# Reading the interface of a minibinder for an aminoglycoside acetyltransferase

The starting design is a 66-residue minibinder modelled against aminoglycoside N(6')-acetyltransferase type 1 from Clostridium.

Target sequence: MEFSKSLQEYSFERVNQETINSLVDLELELWPDNERESLLRDTFVLLDNSDNNIFLVCRKSNQNVGFIHVSLRHDYVEGADFSPTGFIEGIYVEESFRGIGIARKLVECGEVWCREKGCRQLASDIELNNKGSFDFHNSIGFEETNRIICFLKNI

Starting binder: MRRIPSDLRRRYYAQAIMRLGRNNERFRDAGLDLEEALEVIDEDDPEVQAYVRLYARRAQGAAIEV

The binder's third helix lies along target D42, V45 and L46 and reaches toward target W31 and E89. Its tail, residues 62 to 66, pairs backbone to backbone with the target strand carrying I91 and V93, while its first helix meets the target near R73.

All structures and binding outcomes here come from computer prediction, not measurement. Each mutant is built on and compared with the template, meaning the best design so far.

## 1. A62G

Is A62G a predicted gain, loss or wash?

Prediction: A gain. At the start of the binder's tail, G62 keeps alanine's backbone hydrogen bond to target W31 and adds another to target E127. Glycine allows backbone angles that alanine resists, which may let the tail settle against both. The template takes on A62G.

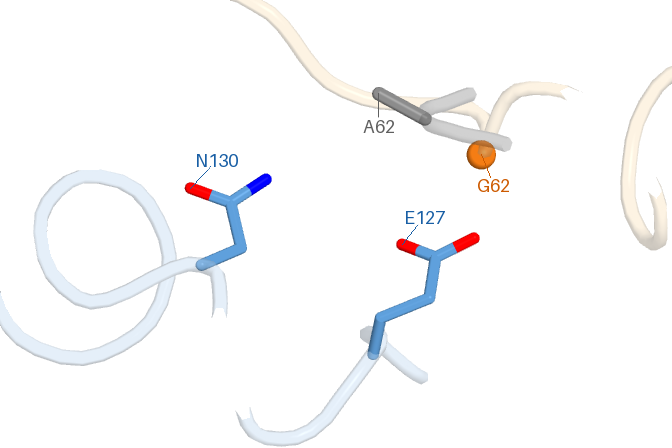
A62G near target E127 and N130, with the old side chain in gray, the new one in orange and target residues in blue. The close-ups each come from a single predicted structure, whose polar contacts are dashed; the text follows the consensus of the predictions, so the two can differ.

## 2. R19Q+G21A

Where does R19Q+G21A stand against the template in predicted binding?

Prediction: Ahead of it. In the binder's first helix, R19 hydrogen-bonds to target S71 and forms a salt bridge with E89, but lies against the target's similarly charged R73. Q19 instead hydrogen-bonds to the backbone of target L72. Binder position 21 makes no lasting contact either way.

Relief of charge repulsion may help, as may alanine's greater liking for helices, but the effects cannot be separated. Both changes carry forward.

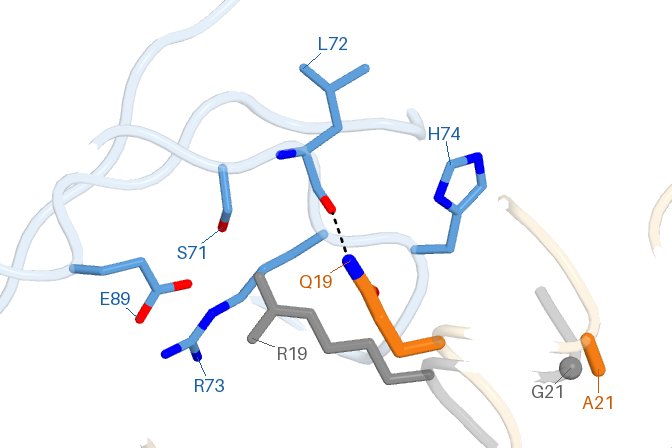
R19Q+G21A with target S71, L72, R73, H74 and E89.

## 3. A50I

Would the A50I mutant be expected to lose grip on the target?

Prediction: Yes, its grip would loosen. Binder position 50, in the third helix, rests on target D42, V45 and L46 with either side chain. With isoleucine, however, nearby binder E47 loses its hold on target V45 and N49. The larger residue may wedge the helices apart, and the template keeps A50.

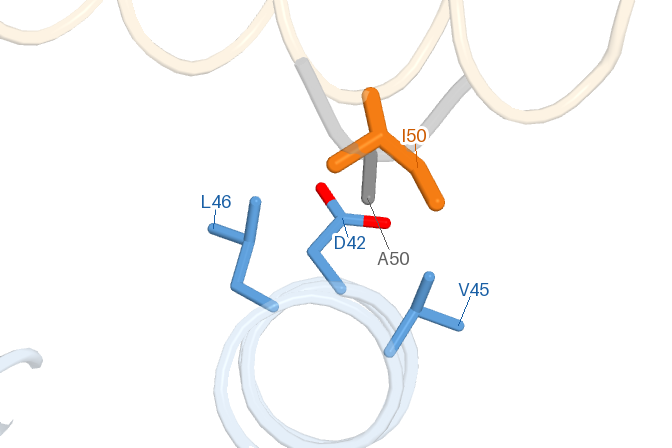
A50I with target D42, V45 and L46.

## 4. P46R+E47D+R58E

Would one anticipate weaker binding from P46R+E47D+R58E than from the template?

Prediction: Yes, weaker binding is anticipated. In the binder's third helix, R46 leans on target V45 more than proline does, while the shorter D47 loses contact with target N49. Binder E58 gives up arginine's salt bridges to target E89 and D125 and its hydrogen bonds to the target backbone at I88 and E89. It pairs with target R73, but puts a negative charge beside E89.

The charge reversal is a plausible cause, though it is not tested alone. None of the changes is kept.

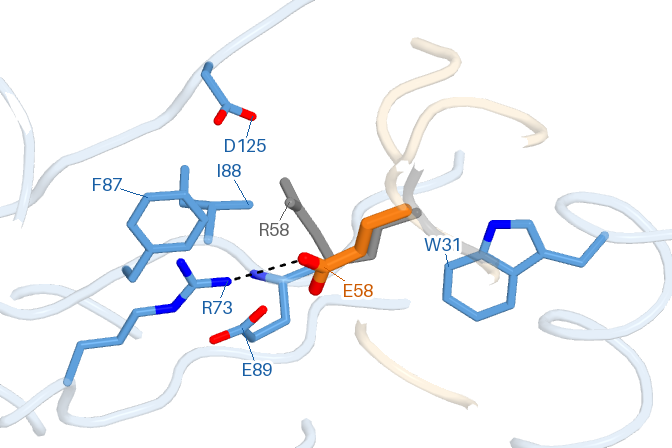
R58E with target W31, R73, F87, I88, E89 and D125.

## 5. I64Y

Were the binder to carry I64Y, how would it fare relative to the template?

Prediction: Likely on par with it. In the binder's tail, I64 sits against target I91, S133 and H137. Tyrosine leaves S133 but reaches target I88 and the S124 to I126 loop, making new hydrogen bonds. Meanwhile, binder N23 loses its contacts with target L72 and H74.

Gains and losses may cancel, so a better-connected side chain need not mean a better design. The template keeps I64.

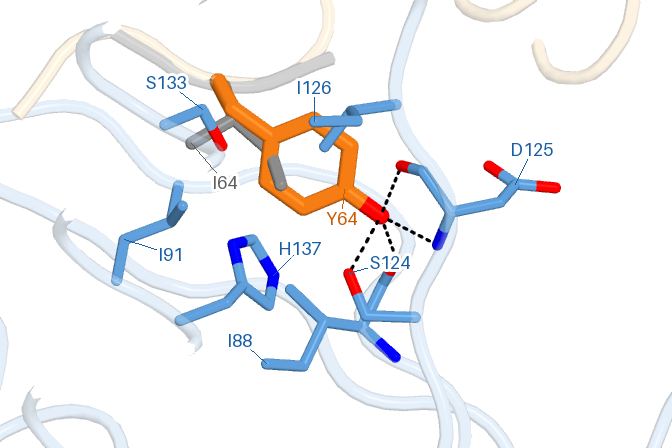
I64Y with target I88, I91, S124, D125, I126, S133 and H137.

## 6. R58N+A63W

A quick check on R58N+A63W: gain, loss or wash?

Prediction: A large loss. Binder N58 hydrogen-bonds to target E89 but cannot replace arginine's salt bridges to E89 and D125. In the tail, W63 touches target L30, and the backbone pairing that A63 makes with target I91 disappears. Binder I64 and V66 also lose contacts.

The bulky ring may dislodge the tail just as the helix loses an anchor, though neither change is isolated. The template stays as it is.

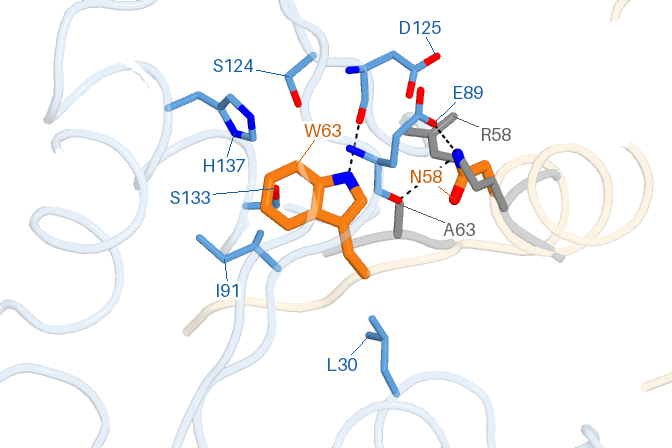
R58N+A63W with target residues including L30, E89, I91 and D125.

## 7. V66G

How does V66G compare with the template in predicted binding?

Prediction: It falls behind. V66, the binder's last residue, nestles among target I91, Y92, V93, A103 and F136. Glycine only grazes target V93, R98 and A103. Leaving this hydrophobic pocket empty probably explains the loss, and V66 stays.

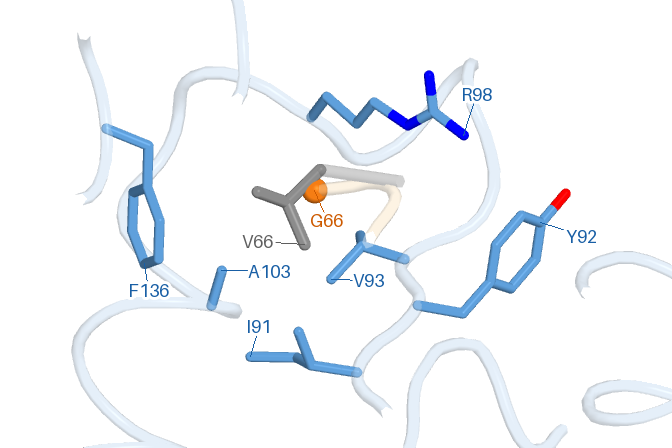
V66G with target I91, Y92, V93, R98, A103 and F136.

## 8. E65R

If the E65R mutant were made, would its modelled grip loosen?

Prediction: No, its grip would tighten. Binder R65 keeps the tail's backbone pairing with target I91 and V93 and still lies on Y92. It adds packing against target L30 and a hydrogen bond to the backbone of target E29.

The price is glutamate's salt bridge with target R98, which now faces a like charge. The new contacts may outweigh that cost, since an exposed salt bridge is often worth little. E65R joins the template.

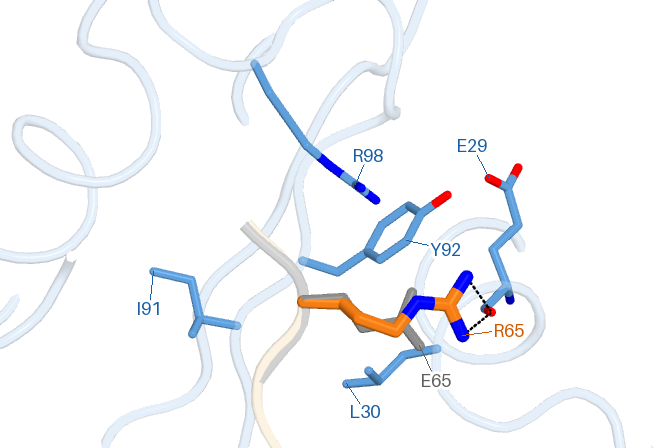
E65R with target E29, L30, I91, Y92 and R98.

## 9. Y13Q+R57M+G61A

Should Y13Q+R57M+G61A be expected to bind less well than the template?

Prediction: No, one would expect better binding. Binder M57 lies against target W31, N34 and L39 as arginine does, without the salt bridge to D42. A flexible, nonpolar chain appears sufficient there. Binder A61 only brushes target W31, though it may steady the end of the third helix. Binder position 13 has no stable target contact before or after.

Elsewhere, binder M1, Q15 and Q19 gain hydrogen bonds to target D33, D75 and H74, respectively. The credit belongs to the set, and all three changes carry forward.

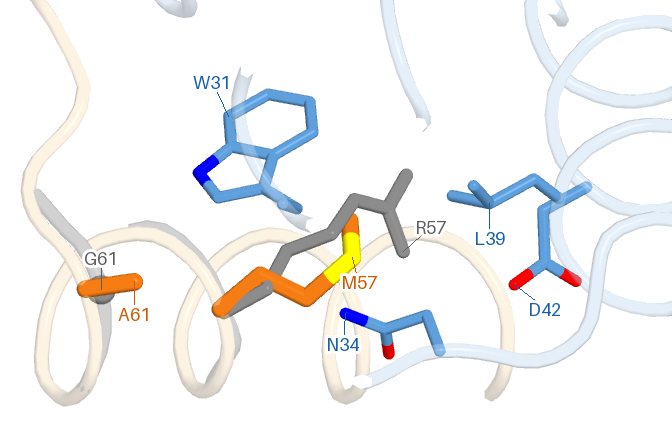
R57M+G61A with target W31, N34, L39 and D42.

## 10. N23D+Y55F

How would a binder carrying N23D+Y55F fare against the target?

Prediction: Likely worse than the template. In the first helix, binder D23 keeps asparagine's contacts with target N52 and H74. In the third, position 55 skims target R73 with either ring. Binder R22 gains a salt bridge to target D75 as binder Q15 loses its hydrogen bond there. These contacts do not clearly explain the decline, and neither change is kept.

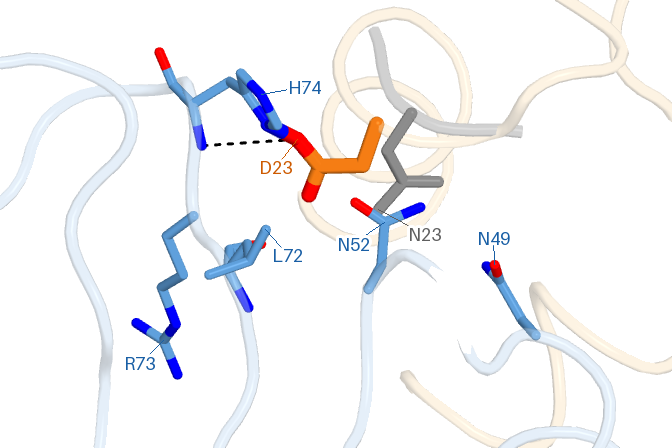
N23D with target N49, N52, L72, R73 and H74.

## 11. A50L

Does A50L come out as a gain, a loss or a wash?

Prediction: A large loss. Leucine meets the same target residues as alanine, D42, V45 and L46, but its neighbours suffer. Binder E47 and Y51 lose hydrogen bonds to target N49 and N53, and binder R53 no longer packs against target D42.

Together with A50I, this suggests that the helices approach too closely here for a large side chain. The template keeps A50.

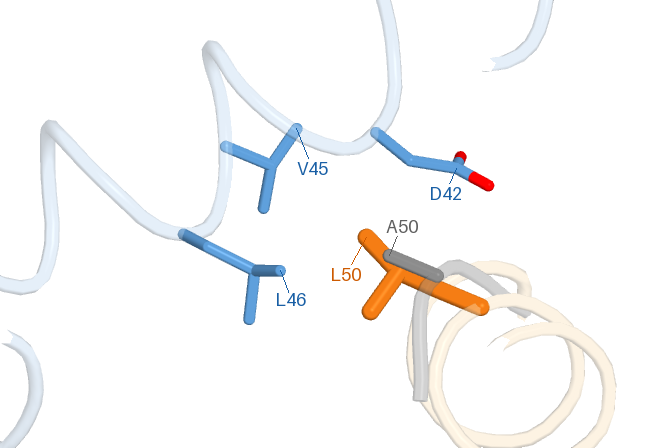
A50L with target D42, V45 and L46.

## 12. E25P+E47L+R65K

Where does predicted binding place E25P+E47L+R65K relative to the template?

Prediction: Ahead of it. Binder L47 trades a hydrogen bond to target N49 for packing against it, and offers target V45 a nonpolar partner. Neighbouring binder P46 now rests on V45 too. In the tail, K65 preserves the backbone pairing and the contact with target Y92, and restores contact with target L30, lost in mutant 9.

Binder P25 has no steady partner on the target but may stiffen its own loop. No single change can be credited, and all three enter the template.

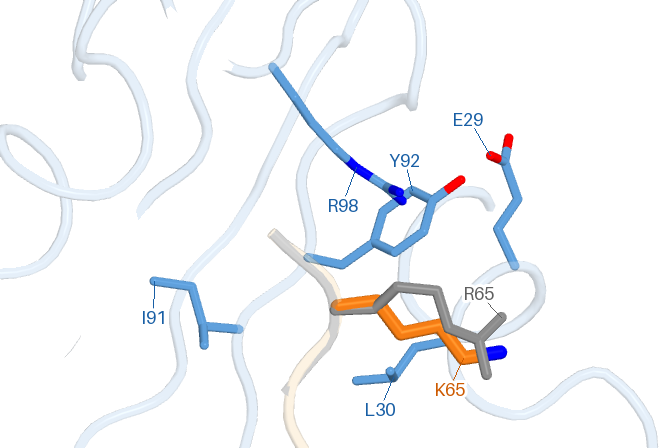
R65K with target E29, L30, I91, Y92 and R98.

## 13. L20A

Would L20A weaken the binder's predicted grip?

Prediction: Yes, its grip would loosen. Neither residue at binder position 20 holds on to the target. Yet its first-helix neighbours lose contacts: Q19 its packing with target R73, R22 a hydrogen bond to target H74, and N23 its packing with H74. Leucine may support the fold that presents these residues. L20 stays.

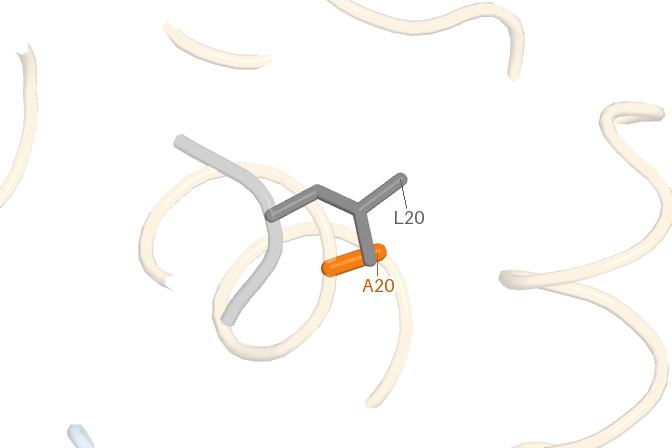
L20A, with no target residue near enough to be drawn.

## 14. K65M

Would one anticipate K65M binding less well than the template?

Prediction: Yes, weaker binding is anticipated. Binder M65 reproduces lysine's packing with target L30 and Y92 and its backbone bonds to I91 and V93, so the contacts do not explain the result. A positive charge may be useful near target E29, which would also fit E65R. The template keeps K65.

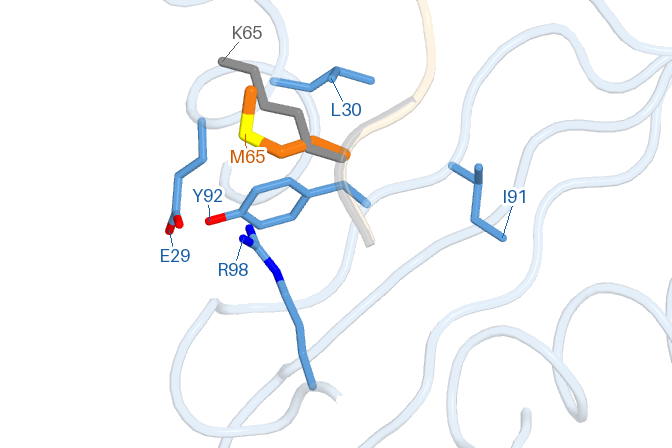
K65M with target E29, L30, I91, Y92 and R98.

## 15. Y51F+V66Y

Were the binder to carry Y51F+V66Y, how would it fare?

Prediction: Likely far worse than the template. In the third helix, binder F51 still touches target L46 but lacks the hydroxyl to bond with target N53. Binder Y66 leaves target I91 and Y92 and extends toward G132 and S133. Nearby, binder I64 loses its contacts with target N130 and S133.

Tyrosine may be too large for the valine pocket, although the lost hydrogen bond at position 51 could also matter. Neither change is kept.

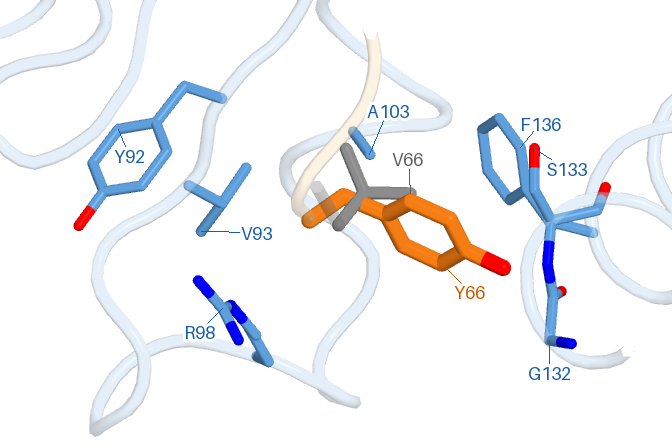
V66Y with target Y92, V93, R98, A103, G132, S133 and F136.

## 16. M57F

A quick check on M57F: gain, loss or wash?

Prediction: A loss. Binder F57 meets target W31, N34 and L39 just as methionine does, so the contacts offer no clear reason. A rigid ring may adapt to this surface less well than a flexible chain. M57 stays.

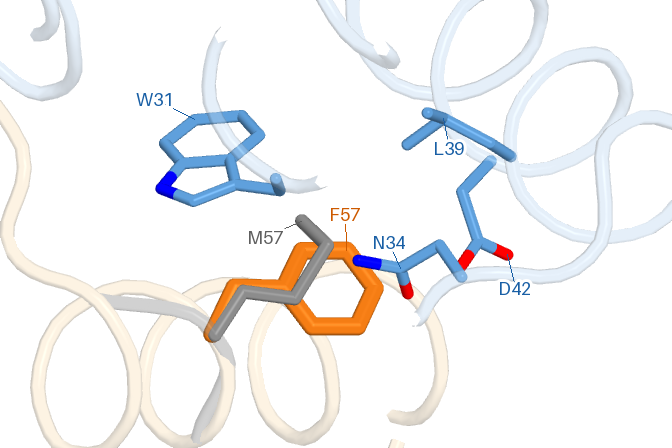
M57F with target W31, N34, L39 and D42.

## The best design and what this target wants

The best design is mutant 12, predicted to bind far better than the starting design, with a confidently modelled interface. It carries Y13Q+R19Q+G21A+E25P+E47L+R57M+G61A+A62G+E65K.

Final binder: MRRIPSDLRRRYQAQAIMQLARNNPRFRDAGLDLEEALEVIDEDDPLVQAYVRLYAMRAQAGAIKV

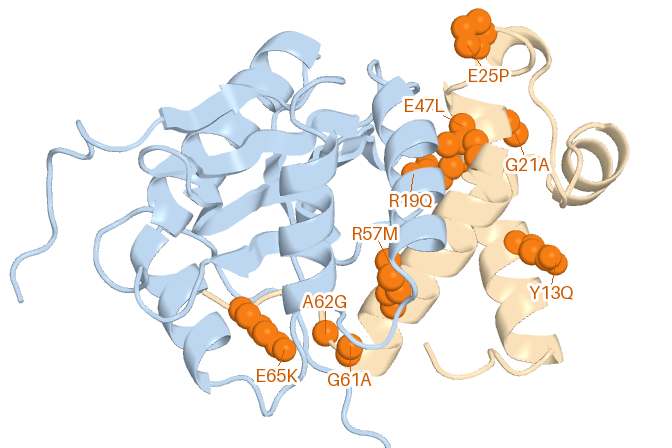
The whole final complex, with the target in pale blue, the binder in pale orange and side chains that differ from the start as orange spheres.

In the binder's tail, the predictions favor glycine at 62 and intact backbone pairing from positions 63 and 65 to target I91 and V93. Position 64 accepts isoleucine or tyrosine. Position 65 does best with a long, positive side chain, and 66 with a compact hydrophobic one such as valine.

Along the third helix, they favor a small alanine at 50 and flexible methionine over phenylalanine at 57. Combined changes give less direct support for leucine at 47, tyrosine at 51 and an arginine at 58 that bridges target E89 and D125. In the first helix, they favor leucine at 20 and, tested only together, neutral glutamine at 19 beside target R73 and alanine at 21.

The predictions argue against enlarging binder position 50, trimming 20 or emptying the pocket at 66. Replacing R58 or placing a large aromatic ring at 63 or 66 also looks best avoided, though each is tested only alongside other changes.